# Fitting a minibinder to the loops of an adenylyltransferase

How does a small protein grip a surface made largely of loops? This site on a probable nicotinate-nucleotide adenylyltransferase from Eubacteriales mixes exposed backbone, hydroxyl groups and charges with hydrophobic patches. A binder has to cover the greasy parts while replacing the hydrogen bonds that the polar parts make with water.

Target sequence: MKSIEKVLVIFGGSFNPPTNSHFSLAEQIYCSFDEVEKVIFMPVSDAYPKKDLLEAKYRVKMLELVCKLNPHFEVSTLEVDSPVLLSSIDTLRRMQKAYEDHKIWLVLGTDNLKVMTSWTCYKEILEGFRCLVLEREDDILEHIIEQDTLLKPYKDRFIKMKESIHSDESATLLRQKLREGKSIRYMLPDEAYFYIIEKGLYTVVPTSHNKIGNNNIL

Starting binder, 63 residues: MKLEDLDDDEELSQEELKEIFKKNGVDPKKAEYLRLTKADVKYILEKYPPNLEKALQIYYGKF

This is the structural model for those sequences.
């Protein structure tokens, strides 16, 4: 008997905030592969060593508000709920244990791929899991693999995103606009946008006035 | 903090790790979530870019 193998795609990131770019890409992933049952957003925990990372409860809530509208998106708090920082292999193994009947794909950009062999566990990831690769800039997946003797034996573990429409919204840009009191309306889904405004997120000192319809004082 | 006073396989205390983070521009509170030995820290600082924040991101395989 032959059946389509069901796949869960792990889309990791800071989501600080989540942007239209994140959700557009997740939708394109789901639509590009018949075997993909769900795209699971995996926000990093508060342990993740990155400046200006908003507390995970807010990042998770923004993802949840948007993902409720899409039955093939899901949010996992597996990393957020851990008392210690999980490596990617720790996350993947825990997800695989939770979903024994699925295959797990990890989303990577080519920027990640270029440094992947420096990850403490890259071999374990590639031995157990497939990676869905998003080509960034002018990068070509096949060239990166062919030119890296440590990745070349794992060539069949990499899946190229077939087609994508890129989007330029970045979380860094959105945070900067909010600190400047500028609008980010329509750069992320309205559910996350209004949550940001309601909670006054990303407007910490020195910007005390928010003109995006939340706590506007002048 | 004195790294030369520790066995390479000994896990750094939270105070030691927080001091390393502070000196290298990483929020010391992040140390509460990490378990690193002296050898781990030497490896991270020697192997990865001089930015400890970025080196930790690479070491844990996060993106």
């Amino acid at each position: 008997m032959k059946s389509i193998e069901k796949v869960l795609v792990i889309f990791g990131g800071s989501f600080n905030p989540p942007t239209n770019s994140h959700f557009s890409l997740a939708e394109q992933i789901y639509c590009s592969f018949d075997e993909v049952e769900k795209v699971i957003f995996m926000p990093v925990s508060d342990a993740y060593p990155k400046k200006d990372l908003l507390e995970a409860k807010y990042r998770v809530k923004m993802l949840e508000l948007v993902c409720k509208l899409n039955p093939h998106f899901e949010v996992s708090t597996l990393e957020v709920d851990s008392p210690v920082l999980l490596s990617s292999i720790d996350t993947l193994r825990r997800m695989q244990k939770a979903y024994e009947d699925h295959k797990i794909w990890l989303v990577l950009g080519t920027d990640n791929l270029k440094v992947m062999t420096s990850w403490t566990c890259y071999k374990e990831i590639l031995e157990g899991f497939r990676c869905l690769v998003l080509e960034r800039e002018d990068d070509i997946l096949e060239h990166i693999i062919e030119q890296d003797t440590l990745l070349k034996p794992y060539k069949d573990r990499f899946i190229k995103m077939k087609e994508s429409i890129h989007s330029d919204e970045s979380a860094t840009l959105l945070r900067q606009k909010l600190r400047e009191g500028k609008s980010i309306r329509y750069m992320l889904p309205d559910e996350a946008y209004f949550y940001i405004i309601e909670k006054g997120l990303y407007t910490v000192v020195p910007t005390s006035h928010n003109k995006i319809g939340n706590n506007n004082i002048l | 903090m004195k790294l030369e006073d520790l066995d390479d396989d000994e896990e750094l205390s939270q105070e030691e790790l927080k001091e390393i983070f502070k000196k290298n521009g990483v929020d010391p509170k992040k140390a509460e979530y990490l378990r690193l030995t002296k050898a781990d820290v030497k490896y991270i600082l020697e192997k990865y870019p001089p930015n400890l924040e970025k080196a930790l991101q690479i070491y844990y395989g996060k993106f």

All structures and binding outcomes here are computed predictions, not measurements. Every mutation is in the binder, and each variant is compared with the template, the best design so far.

## Y59H

How would Y59H change the interaction with the target?

Prediction: It would weaken it. Binder Y59, in helix 4, rests against target T120 and hydrogen-bonds to it backbone to backbone. Histidine could in principle keep that bond, yet the variant has no reliable pose, suggesting that the tyrosine side chain matters too. The template keeps Y59.

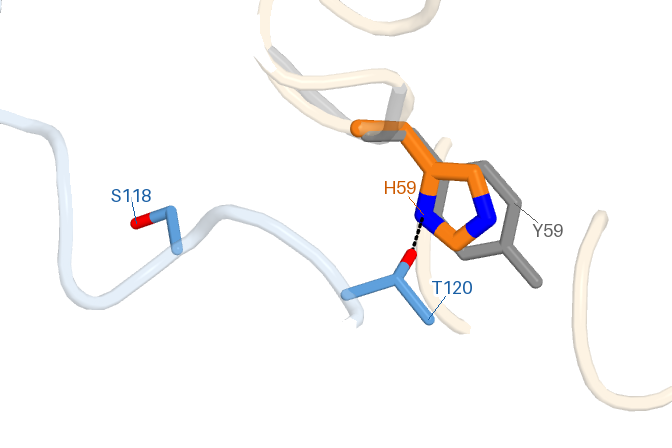
Y59H near target S118 and T120, with the old side chain gray, the new one orange and target residues blue. Here and below, any dashes link polar atoms that lie close in one sampled model; the text goes by what most predictions agree on, which may be fewer bonds.

## Y60L and G61Y

If I introduce Y60L and G61Y, does binding go down?

Prediction: Yes, it drops. Binder Y60, in helix 4, lies against target L85 and S87, and both it and the following G61 use their backbones to hydrogen-bond to target S88. The variant cannot be placed confidently. Losing the ring or crowding the glycine position could be responsible, and neither mutation is kept.

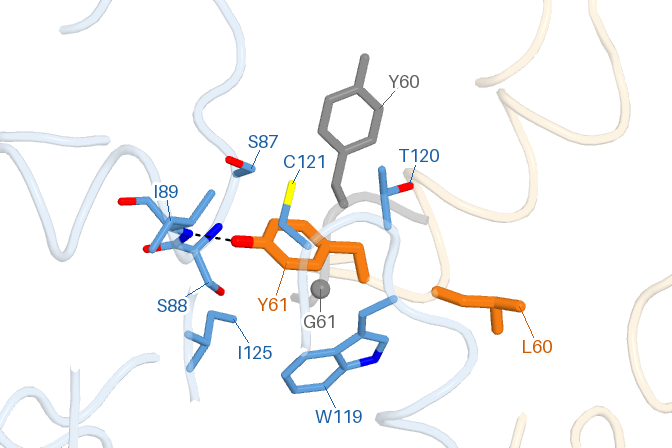
Y60L and G61Y near target S87, S88, W119 and T120.

## Y60Q

How does Y60Q compare with the template?

Prediction: It probably underperforms, and is dropped. Its binding geometry is uncertain, but flexible, polar glutamine plausibly covers target L85 and S87 less well than an aromatic ring.

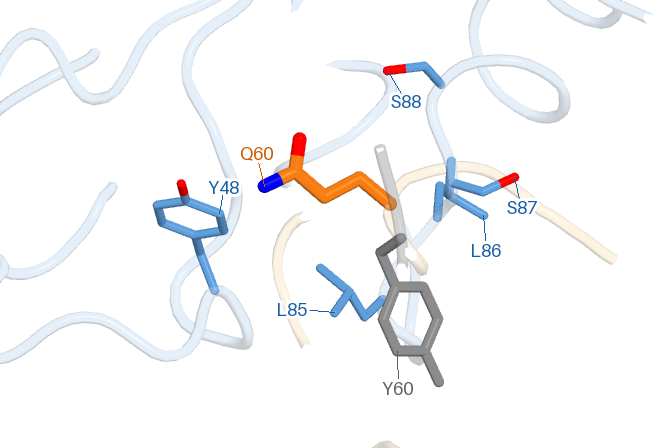
Y60Q, laid onto the earlier design's pose, near target L85, S87 and S88.

## Y59R

Is Y59R a gain-of-affinity mutation?

Prediction: No, it reduces the expected affinity. A long, charged side chain replaces the ring beside target T120, and no dependable pose emerges. Since histidine also does worse, tyrosine's broad face may be what suits this spot. Y59 stays.

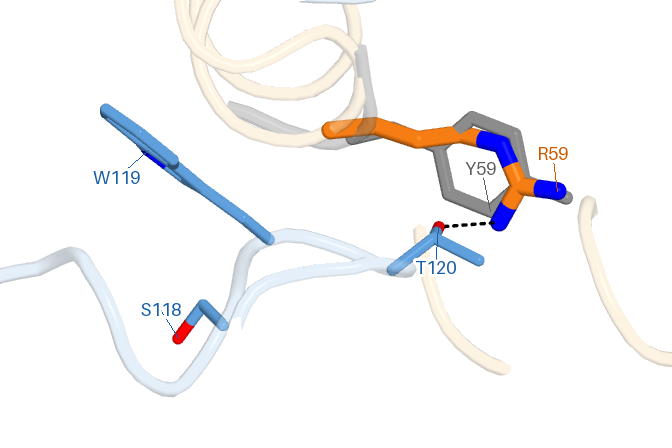
Y59R near target S118, W119 and T120.

## S13T, Y33R and Y60F

Do S13T, Y33R and Y60F make this a better binder?

Prediction: No, it is about the same. Binder loop position 13 has no lasting target contact either way. In helix 2, R33 keeps tyrosine's contacts with target A47, V84 and L85, adds packing against P83, and hydrogen-bonds to the V80 and S82 backbones.

Binder F60 preserves the contacts of Y60, hinting that the ring matters more than the hydroxyl. Binder Y43 and K47 also reach target S118. The added contacts bring no clear net gain, so the template stands.

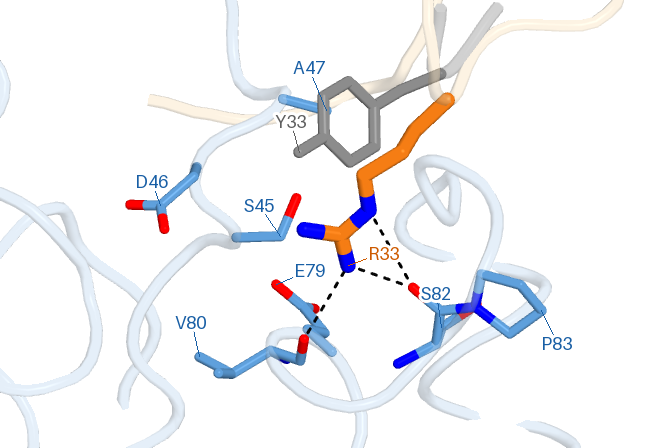
Y33R near target A47, V80, S82 and P83.

## G61M and K62V

Would G61M with K62V hurt the binder's grip?

Prediction: Yes, it would weaken binding. K62, in the binder's tail, forms a salt bridge with target E79, hydrogen-bonds to T91 and the L86 backbone, and lies along target Y48 and S87. Valine lacks that reach and charge, while methionine adds bulk where glycine meets target S88. The pose is unresolved and either mutation could be at fault, so both are discarded.

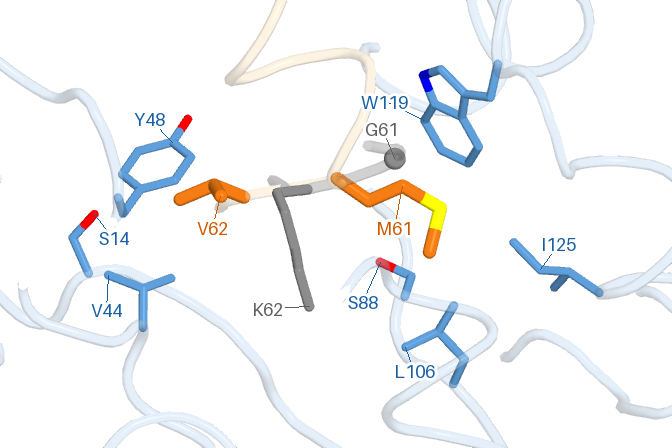
G61M and K62V near target V44, Y48, S88 and W119.

## K62L

How would K62L alone change the interaction?

Prediction: It would weaken it. No trustworthy pose results. Leucine can mimic lysine's hydrocarbon stem but cannot pair with target E79, so the missing charged tip is a likely cause. K62 remains.

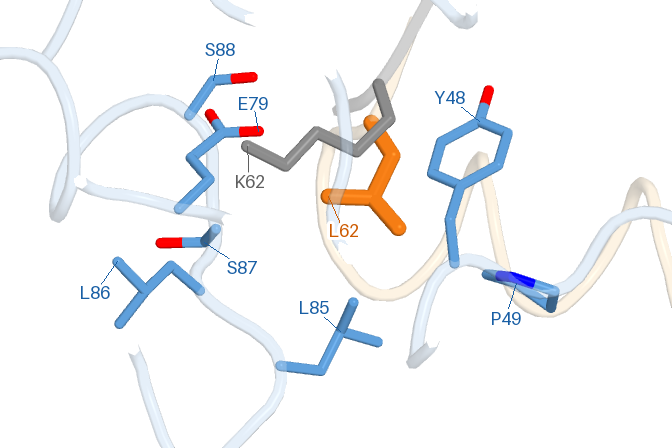
K62L near target Y48, E79, L86 and S87.

## G25W

If I introduce G25W, does binding go down?

Prediction: No, it holds roughly steady. Binder G25, in a loop, only grazes target K51, and tryptophan finds no persistent partner. The ring apparently has nothing to cover, and it is not adopted.

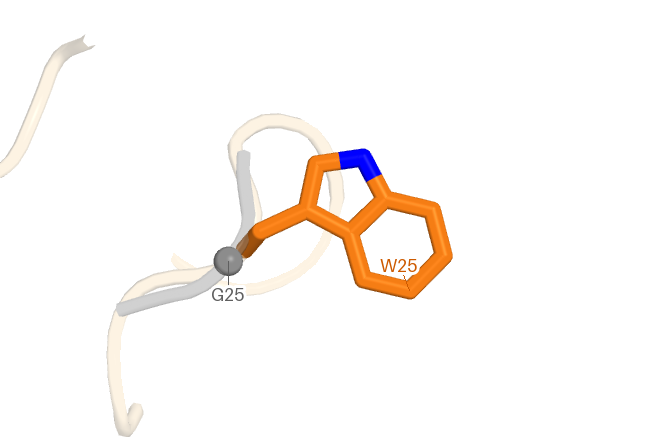
G25W, with no target residue close enough to be drawn.

## L56F and F63L

How does the variant with L56F and F63L measure up to the template?

Prediction: It probably falls short. Binder L56, in helix 4, touches target P49, while the terminal F63 sits against target N112 and W119. One side chain grows and the other shrinks, and without a clear pose or single mutations their effects cannot be separated. Neither is kept.

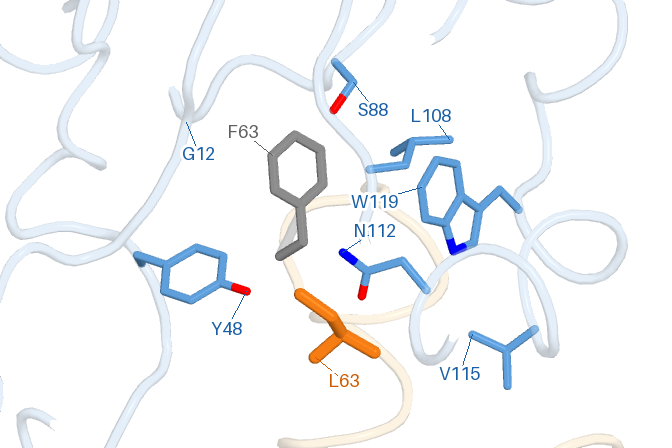
F63L near target N112, V115 and W119.

## Y48T and K62Y

Do Y48T and K62Y bring a gain in affinity?

Prediction: No, computed affinity falls. The binder's own Y48, in a loop, leans on target S118 and hydrogen-bonds to its backbone. The variant's contacts are uncertain. Losing lysine's charge beside target E79 fits the other results at position 62, though Y48T may contribute. The template is unchanged.

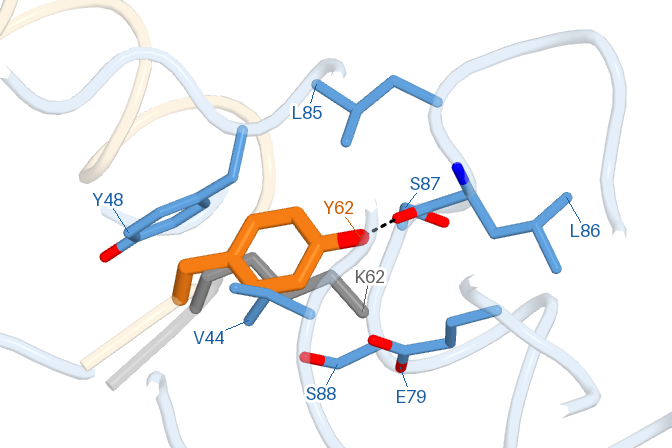
K62Y near target Y48, E79, L86 and S87.

## I58F

Does I58F make this a better binder?

Prediction: No, it is little different. This helix 4 position trades packing against target S118 for V115, while binder Y59 loses its backbone pairing with target T120. The changes may offset each other, and I58 stays.

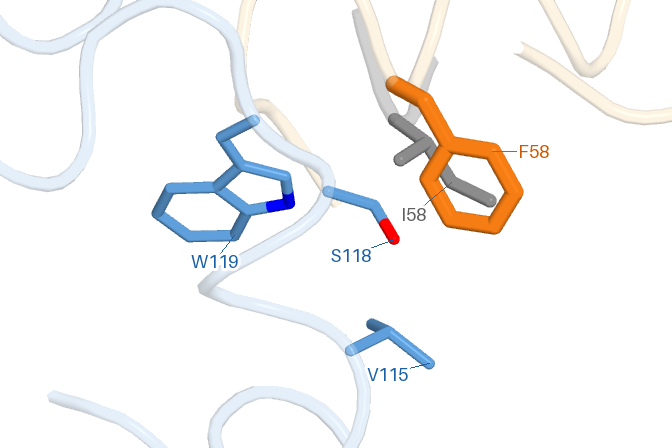
I58F near target V115, S118 and W119.

## Y33K and F63Y

Would Y33K with F63Y loosen the binder's grip?

Prediction: No, binding should hold steady. Binder K33 retains tyrosine's contacts, adding packing against target P83 and a hydrogen bond to the S82 backbone. Binder Y63 leaves target N112 and W119 for G12, G13, V44 and L106, and hydrogen-bonds to E79. This rearrangement offers no evident advantage, and neither mutation carries forward.

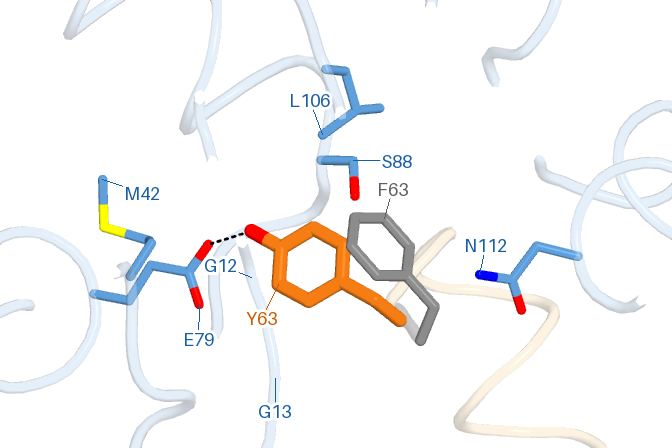
F63Y near target G12, G13, E79 and L106.

## K18A, K22E and F63S

How would K18A, K22E and F63S change the interaction?

Prediction: They would strengthen it. Binder positions 18 and 22, in helix 1, make no stable target contact before or after. Where F63 packs against target N112 and W119, S63 only brushes them, along with target Y48 and V115.

The contacts do not explain the gain. A small polar end may be easier to accommodate, or the lower net charge may help. All three mutations enter the template.

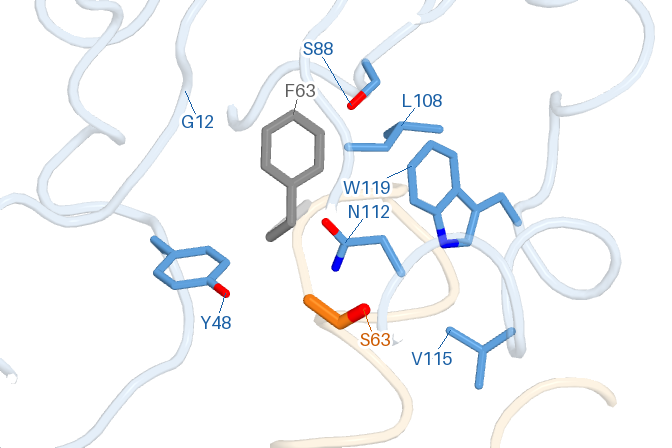
F63S near target Y48, N112, V115 and W119.

## Y33R and L34I

If I introduce Y33R and L34I, does binding go down?

Prediction: No, it goes up by a large margin. Binder R33 keeps tyrosine's packing against target A47 and its backbone pairing with L85. It also meets target P83 and hydrogen-bonds to the V80 and S82 backbones, whose carbonyls suit arginine's donor groups. In the adjoining binder loop, I34 covers target L85 as leucine does.

Y33R also appears in an earlier variant with no net gain, so the benefit may depend on I34 or on the other differences between these designs. Both mutations join the template.

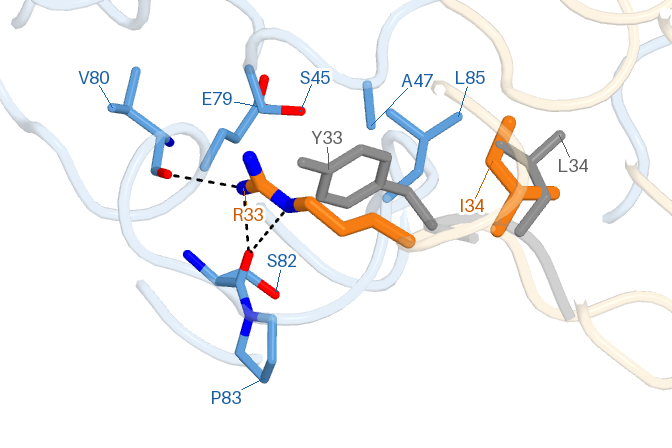
Y33R and L34I near target A47, V80, S82, P83 and L85.

## Y48L

How does Y48L fare against the template?

Prediction: It probably outperforms it. Binder L48 gives up tyrosine's hydrogen bond to target S118 and scarcely reaches that residue. Elsewhere, binder R33 gains a hydrogen bond to the target P83 backbone, and binder Y59 gains one to target T120. Leucine may let the rest of the interface settle more closely, and it is kept.

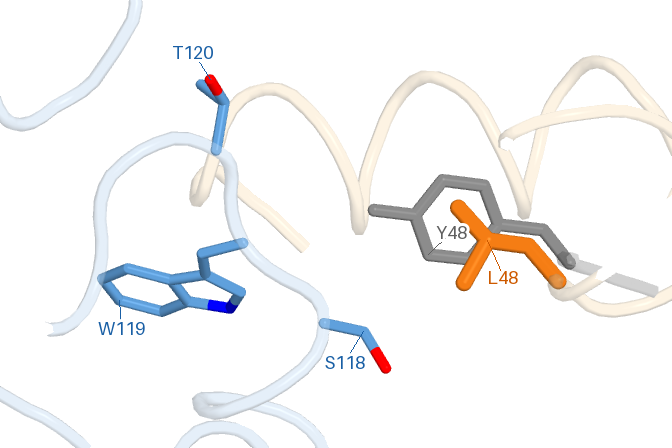
Y48L near target S118, W119 and T120.

## The resulting design

The best design carries K18A, K22E, Y33R, L34I, Y48L and F63S. It is predicted to bind far better than the start, with a confidently modelled interface.

Final sequence: MKLEDLDDDEELSQEELAEIFEKNGVDPKKAERIRLTKADVKYILEKLPPNLEKALQIYYGKS

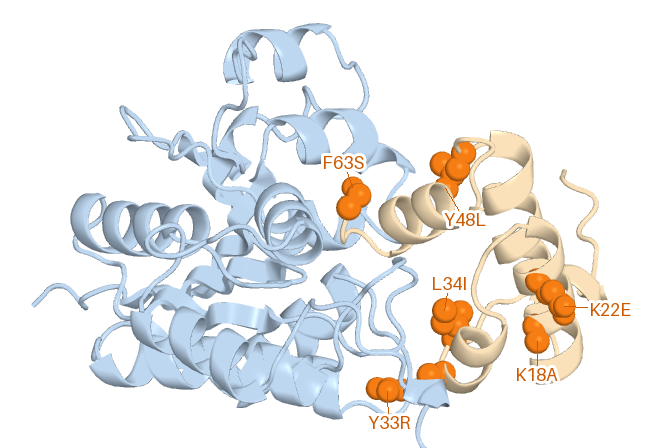
The whole final complex, with the target pale blue, the binder pale orange and side chains that differ from the start as orange spheres.

## What this target wants from a binder

The predictions favor preserving binder positions 59 to 62: tyrosine against target T120, an aromatic ring over L85 and S87, glycine beside S88, and lysine paired with E79. They disfavor histidine or arginine at 59, nonaromatic residues at 60 and uncharged ones at 62. Bulk at 61 also looks risky, though it is tested only alongside other mutations.

Along target V80 to L85, the predictions favor binder R33 together with I34, combining hydrogen bonds to exposed backbone with hydrophobic packing. Binder K30, E53, L56 and Q57 hold the target's D46 to K51 loop with a similar mix.

At binder position 48, leucine is favored over tyrosine, and serine serves at 63 in the company of K18A and K22E. Larger rings at 25 or 58 bring no predicted benefit, and added contacts alone do not guarantee better predicted binding.